The target is L-fucose mutarotase: MLKGIHPAISPDLLKILAEMGHGDELVLSDAHFPAHQLHHKVVRADGISINSLLTGITPLFEFDTYTEAPLIMMQAVEGDSLDPAVEQSYLQTIKSAVGNVPKLARMDRFAFYERAKQAYAVVITGETAKYGNIIIKKGVTPVK

The starting binder is a nanobody, numbered sequentially along its chain: EVQLVESGGGLVQAGGSLRLSCVASGITLSSYNLAWYRQPPGNERDWVATIFEDFPAYADSVKGRFTVSRDNAKNTLYLQMNSLEPEDTATYYCWDSNRGIWGQGTLVTVSS

Computed backbone of the complex, before any changes:
């Protein structure tokens, strides 16, 4: 473990976060997400919640400002509903770390899967909340 | 009054083409989650295509044949359908998922 690096951040995830460039996207998926079917670069975070990962990631990660929605979550399919507490908890975790909440948009489930294929990597987590999947888009990290 | 109005359906021979339009009134079409669904006779609505910002996504059954696009100046969503097959026969609906609004549908019939 490293000073300043949250224990939820594995060495593989830390490498991915450092490798990502401006505009690259990372998927933090729930435990049921078909990550290995959809993507060749999968990092497993078994038993770790998305809130724990976001707590560790957001101090290291600059969100993109060239897009209207650097955060993307999955929209409920017709006939189903969203638990607003899931989104609220993810946004509160990010707000606690960076002071501002980046804009979030909802994407149809099928389009979300297609977007995930194009991400830099997929992190499959222990998240059990229904529709508890989020794509984050990396911006430009400022330097002193 | 807020509504989505599809047009451009009709009868077409297999191998032919149609372009569907969905015009919004009373709202500006969102930049996100503009989609086409279709309901074949006697079946459930199936996803066809979504456009999210500049990212289009397609169902496997229509990839390479259908193209979704949007013209923000005209407040219009389009579906260009090429190489039509009898299995494409359905009522086509546009959907703005951010607002939870469906259009009334336009019927496409593809004859062999």
């Amino acid at each position: 473990m490293l000073k300043g690096i949250h224990p939820a951040i594995s060495p593989d995830l830390l490498k991915i976060l450092a490798e990502m460039g401006h505009g690259d996207e990372l998927v933090l998926s729930d435990a049921h997400f078909p990550a290995h079917q959809l993507h060749h670069k999968v990092v497993r975070a078994d038993g770790i919640s998305i809130n724990s990962l976001l707590t560790g990631i957001t101090p290291l990660f600059e969100f993109d400002t060239y897009t209207e929605a650097p955060l993307i979550m999955m929209q409920a399919v017709e006939g189903d509903s969203l638990d607003p507490a899931v989104e609220q908890s993810y946004l509160q975790t990010i707000k606690s770390a960076v002071g501002n909440v980046p804009k979030l948009a909802r994407m149809d489930r099928f389009a979300f899967y297609e977007r995930a294929k194009q991400a830099y990597a997929v992190v499959i987590t222990g998240e059990t909340a229904k529709y508890g999947n989020i794509i984050i888009k990396k911006g430009v990290t400022p330097v002193k | 009054e807020v509504q989505l109005v599809e047009s451009g359906g009709g009868l077409v021979q297999a191998g032919g083409s149609l372009r569907l339009s969905c015009v919004a009134s009373g709202i500006t079409l969102s930049s996100y989650n503009l989609a086409w669904y279709r309901q074949p006779p006697g079946n459930e609505r199936d996803w066809v295509a979504t456009i999210f910002e500049d990212f289009p996504a397609y169902a496997d059954s229509v990839k390479g044949r259908f193209t979704v696009s949007r013209d923000n100046a005209k407040n219009t969503l389009y579906l260009q359908m090429n190489s039509l097959e009898p299995e494409d026969t359905a009522t086509y609906y546009c959907w703005d998922s951010n607002r939870g609004i469906w259009g009334q549908g336009t019927l496409v019939t593809v004859s062999s």

All structures and binding effects described here come from computational prediction, not from experiments.

Round 1 makes the substitution F55L in the binder's CDR2, and the modelled interface deteriorates sharply. Phe55 rests against Glu114, Arg115 and Gln118 on a target helix, whereas the leucine variant cannot be placed reliably on the target. These target residues are polar, but their long side chains offer carbon surfaces that a flat ring probably covers better than a short, branched group. The starting design remains the parent.

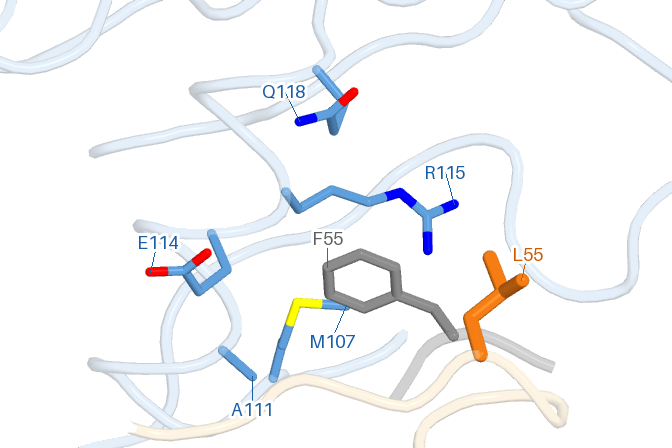
F55L beside target Glu114, Arg115 and Gln118, with the old side chain in gray, the new one in orange and the target's residues in blue. Throughout, dashed lines are the polar contacts of just the one model drawn; a bond that most other predictions lack is treated as absent in the text.

In round 2, E53P, also in CDR2, gives a far poorer predicted binder. The binder's Glu53 hydrogen-bonds to Thr67 in a target loop, although it lies near the similarly charged Glu68. Proline removes that possible repulsion, but it also gives up the hydrogen-bonding side chain and constrains the backbone. Either could explain why no dependable complex emerges, and the parent keeps Glu53.

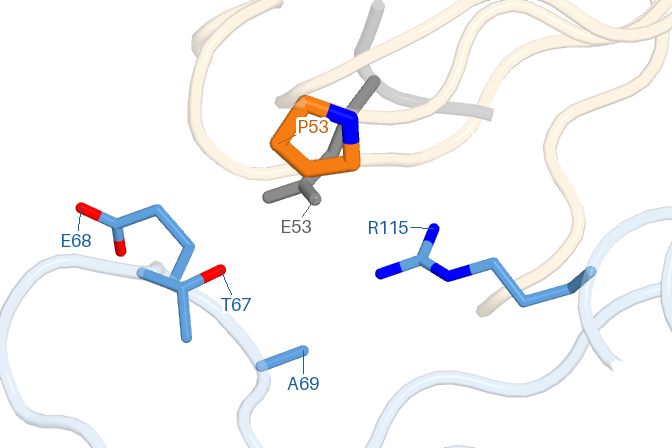
E53P with target Thr67, Glu68, Ala69 and Arg115.

Round 3 tries F55W, and predicted affinity increases. Tryptophan keeps phenylalanine's contacts with target Glu114, Arg115 and Gln118, extends to Met107 and Ala111, and forms a hydrogen bond to Gln118. Its larger ring system carries an NH donor, which seems well suited to a patch that mixes nonpolar and polar groups. This variant becomes the parent.

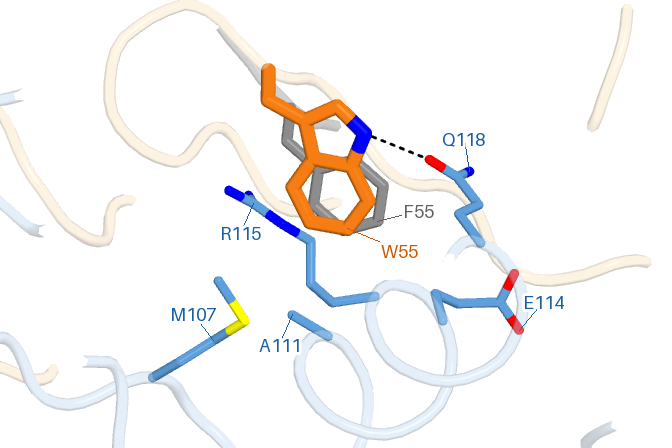
F55W with target Met107, Ala111, Glu114, Arg115 and Gln118.

With F52L in CDR2, the round 4 design outperforms the parent in silico. Phe52 lies on the target's Ile72, Ala105 and Met107, while Leu52 touches Ala69, Ile72 and Met107. Both side chains are hydrophobic, so the gain may reflect a better match of shape. Other binder residues adjust too: Glu53 settles against Thr67, Asn98 hydrogen-bonds to the backbone of Arg106, and Trp102 loses its contact with Glu78. Leu52 is carried forward.

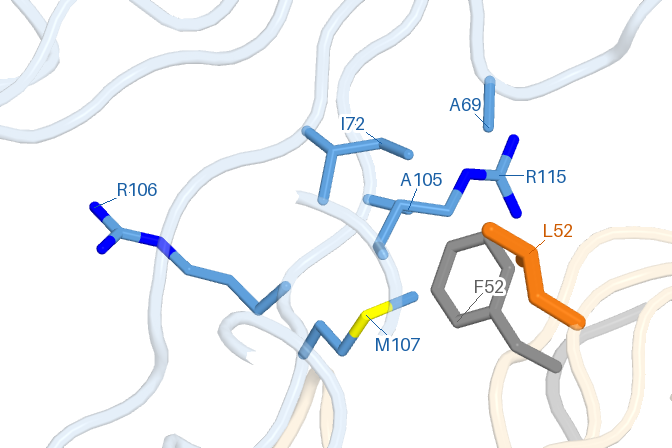
F52L with target Ala69, Ile72, Ala105, Arg106, Met107 and Arg115.

Round 5 restores phenylalanine with W55F, which is expected to reduce affinity greatly. The parent's Trp55 covers target Met107, Glu114, Arg115 and Gln118 and hydrogen-bonds to the last of these, but the variant has no trustworthy binding mode. Phenylalanine was tolerated in the starting design, so the interface may depend more heavily on tryptophan now that position 52 holds leucine. Trp55 stays.

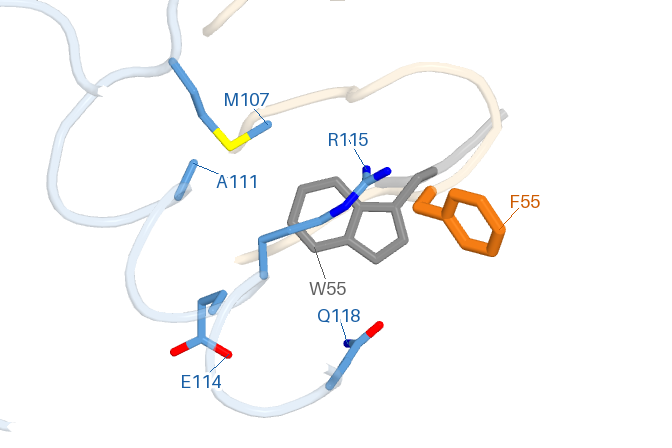
W55F, overlaid on the earlier design's pose, with target Met107, Ala111, Glu114, Arg115 and Gln118.

W55M, in round 6, underperforms in silico by a wide margin. Methionine is hydrophobic and flexible, but it lacks both the broad face that tryptophan lays on the target helix and a donor for Gln118. The position of the binder becomes uncertain, which suggests that hydrophobicity alone is insufficient here. The parent is unchanged.

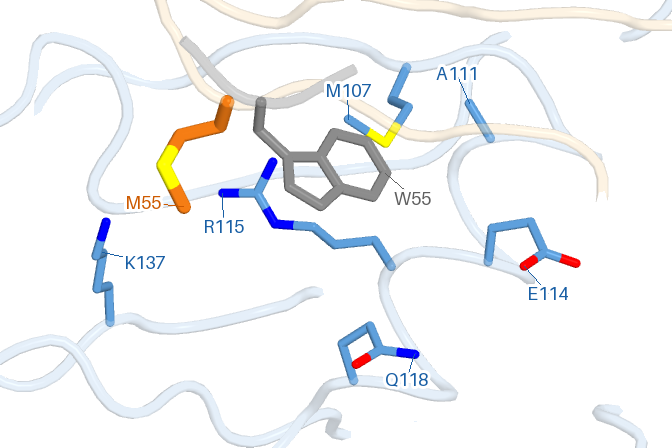
W55M with target Met107, Ala111, Glu114, Arg115, Gln118 and Lys137.

Round 7 introduces N33S in CDR1, and the modelled interface improves greatly. Asn33 hydrogen-bonds to the backbone of target Arg106, whereas Ser33 only grazes Arg106 and Met107. Meanwhile, the binder's Trp55 regains contact with Ala111 and its Ser97 comes to rest on Met107. The smaller side chain may let its neighbors sit closer to the target, a benefit that can outweigh a lost hydrogen bond. Ser33 joins the parent.

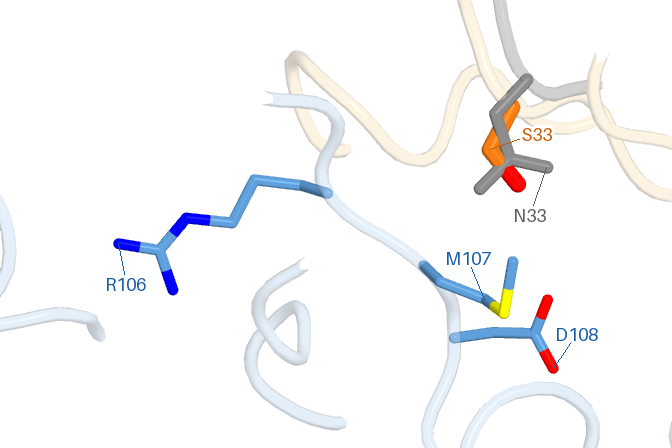
N33S with target Arg106, Met107 and Asp108.

For round 8 the substitution is T50A in CDR2, and predicted affinity decreases. Thr50 hydrogen-bonds to target Asp108 and sits against Ala111, a pairing that suits a side chain with both a hydroxyl and a methyl group. Alanine hardly reaches either residue, and the binder's Trp55 also loses its contact with Ala111. Threonine is retained.

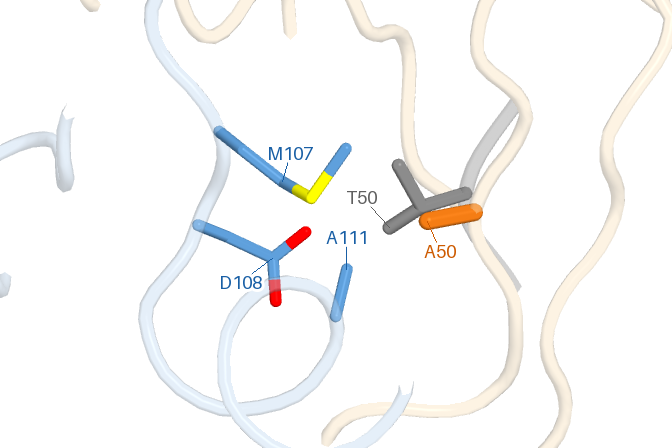
T50A with target Met107, Asp108 and Ala111.

Round 9 tests T50D, and the result is a much poorer predicted binder. No reliable complex is found. Aspartate would replace the hydroxyl that bonds to target Asp108 with a second negative charge, so repulsion is a likely cause. Together with the alanine result, this suggests that the position needs a neutral hydrogen-bond donor, and Thr50 stays.

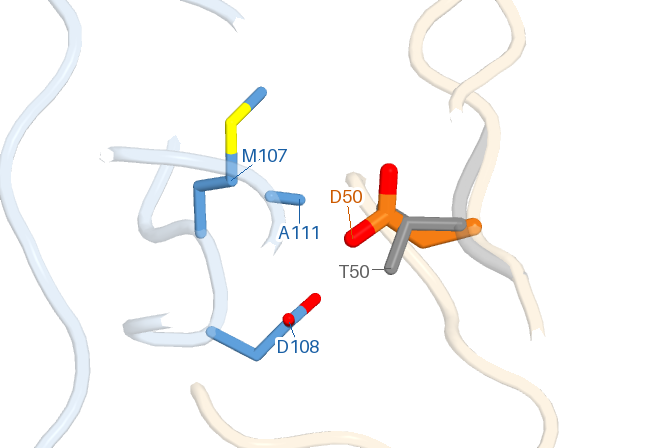
T50D, overlaid on the earlier design's pose, with target Met107, Asp108 and Ala111.

In round 10, S33N+A57S is expected to reduce affinity severely. In the parent, Ser33 lightly touches target Arg106 and Met107, and Ala57 in CDR2 leans on Glu114. The variant has no convincing placement on the target. Returning to asparagine undoes an earlier gain, but earlier designs did form a complex with Asn33, so the more polar Ser57 may share the blame. Neither substitution is kept.

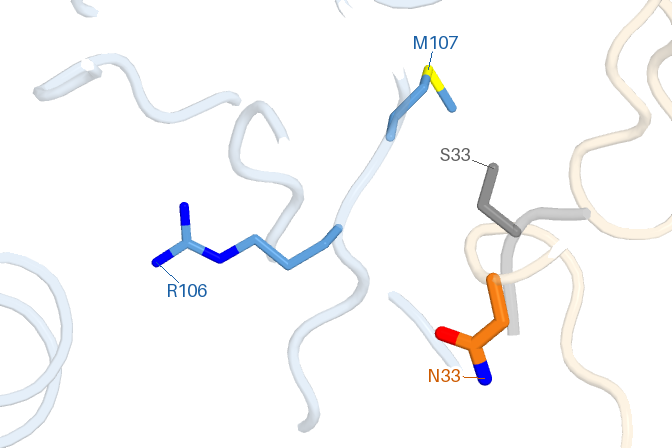
S33N, overlaid on the earlier design's pose, with target Arg106 and Met107.

Round 11 combines W55Y+A57V, and the modelled interface deteriorates markedly. Tyr55 touches only target Arg115 and Gln118, giving up tryptophan's contacts with Met107, Ala111 and Glu114 as well as its hydrogen bond. Val57 adds Ala111 to the Glu114 contact that alanine already made. The reduced coverage at position 55 fits the other results there, although the two effects cannot be separated. The parent stands.

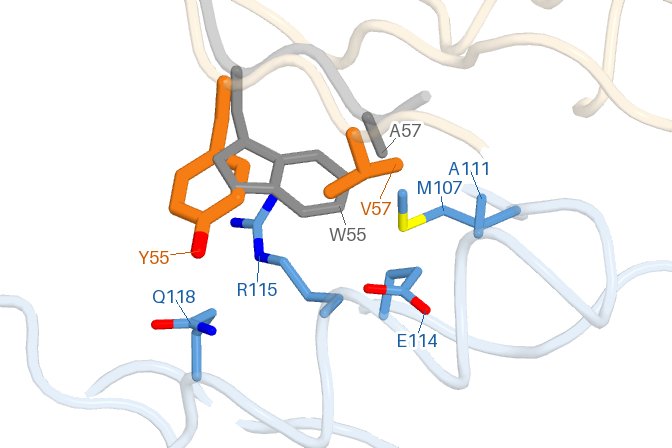
W55Y+A57V with target Met107, Ala111, Glu114, Arg115 and Gln118.

Predicted affinity decreases steeply with L52V in round 12. The parent's Leu52 spans target Ala69, Ile72, Ala105 and Met107, but valine reaches only Met107. A new hydrogen bond from the binder's Ser31 to Glu68 does not compensate. Valine appears too short for this hydrophobic patch, and since phenylalanine also trails leucine, an intermediate size seems to fit best. Leu52 remains.

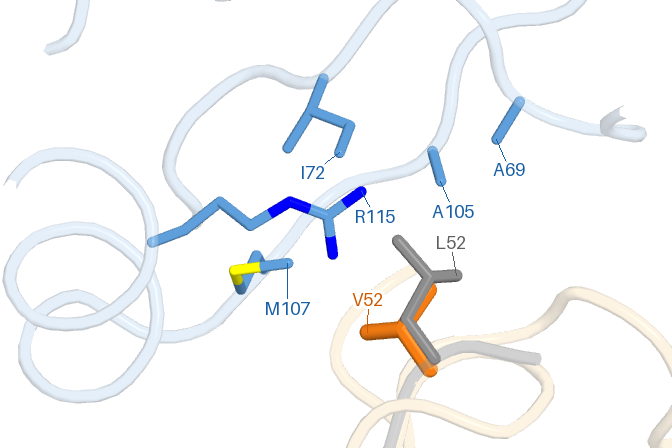
L52V with target Ala69, Ile72, Ala105, Met107 and Arg115.

Round 13 places N98I in CDR3, and the variant underperforms in silico. Asn98 hydrogen-bonds to the backbone of target Arg106. Ile98 instead lies against that residue and makes a backbone hydrogen bond to Gln75. Nearby, the binder's Ser97 picks up a bond to the Arg106 backbone, and its contact with Met107 passes to Ser33. With gains and losses mixed, the cause is unclear, though the edge of a target strand may favor a polar amide. Asn98 is kept.

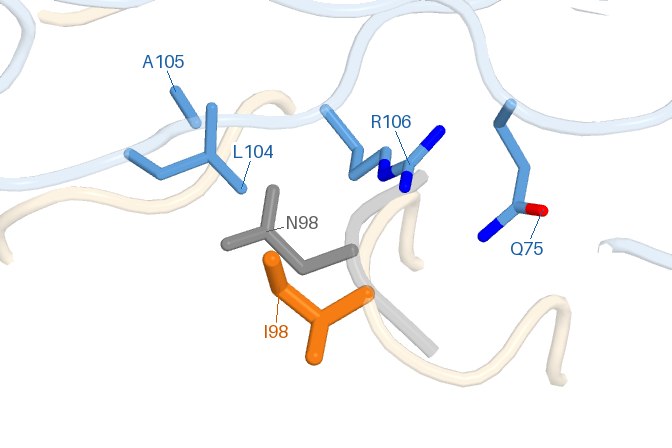
N98I with target Gln75, Leu104, Ala105 and Arg106.

Y32S+G100A, in round 14, is expected to enhance affinity. Position 32 in CDR1 has no persistent target contact before or after, and position 100 in CDR3 only brushes Gln75 in either form. The differences appear elsewhere: the binder's Ser97 gains hydrogen bonds to the backbones of Arg106 and Asp108, Asn98 meets Ala105, and Ser31 leaves Glu68. An indirect effect on loop shape is plausible, but neither substitution can be credited alone. Both enter the parent.

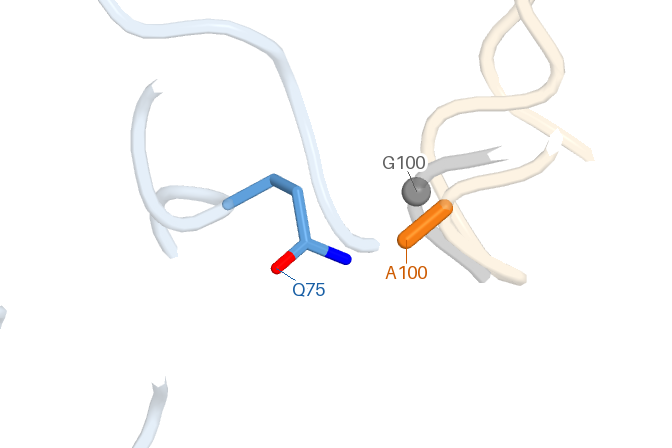
G100A with target Gln75.

Round 15 pairs L52V+E53H, and the design underperforms badly in silico. In the parent, Leu52 covers the patch around target Ile72, while Glu53 rests on Thr67 and hydrogen-bonds to it and to the backbone of Glu68. The variant yields no credible complex. Valine was already damaging by itself, so this round says little about histidine beyond its failure to rescue the design. Both substitutions are dropped.

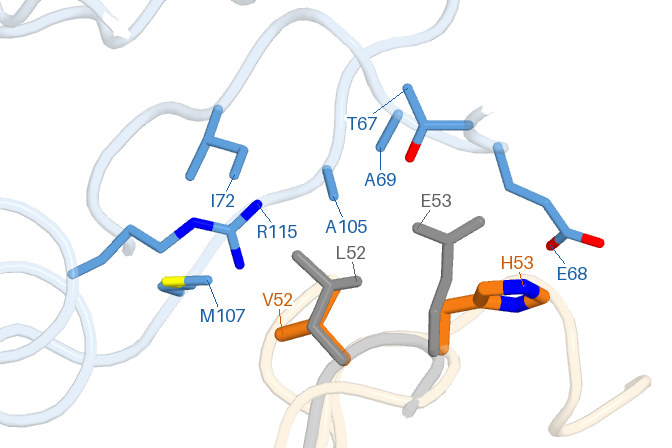
L52V+E53H with target Thr67, Glu68, Ala69, Ile72, Ala105, Met107 and Arg115.

The best design overall is the one from round 14, carrying Y32S+N33S+F52L+F55W+G100A. It is a far better predicted binder than the starting nanobody, and its interface is modelled with confidence.

Its sequence is: EVQLVESGGGLVQAGGSLRLSCVASGITLSSSSLAWYRQPPGNERDWVATILEDWPAYADSVKGRFTVSRDNAKNTLYLQMNSLEPEDTATYYCWDSNRAIWGQGTLVTVSS

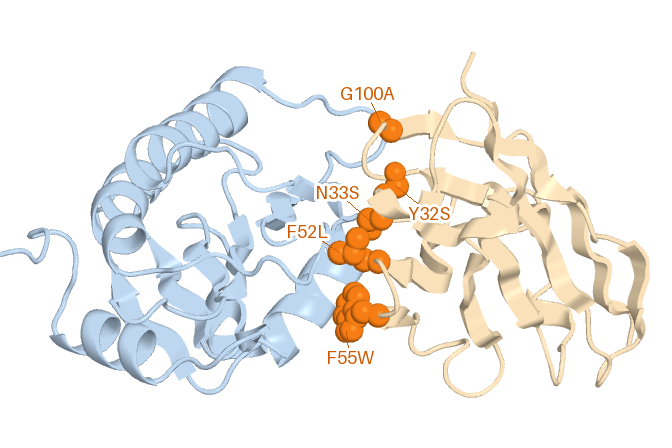
The final complex, with the target in pale blue, the binder in pale orange and the side chains that differ from the start as orange spheres.

Against this target, the predictions favor an interface built largely on CDR2. Binder position 55 prefers tryptophan, which stretches from Met107 along the helix and hydrogen-bonds to Gln118. Position 52 prefers leucine for the hydrophobic patch of Ala69, Ile72, Ala105 and Met107. Threonine at 50 supplies a neutral donor to Asp108, and glutamate at 53 engages the loop at Thr67 and Glu68.

Around this core, the models favor a small serine at 33 and polar CDR3 residues, Ser97 and Asn98, that bond to the target backbone around Arg106. Ser32 and Ala100 are supported only as a pair. In the framework, Trp47 contacts Asp108, Phe110 and Ala111, and Arg45 forms a salt bridge with Glu78, although neither was varied. The predictions argue against smaller side chains at 55, valine at 52, proline at 53, isoleucine at 98, and either losing the hydroxyl at 50 or placing a negative charge there.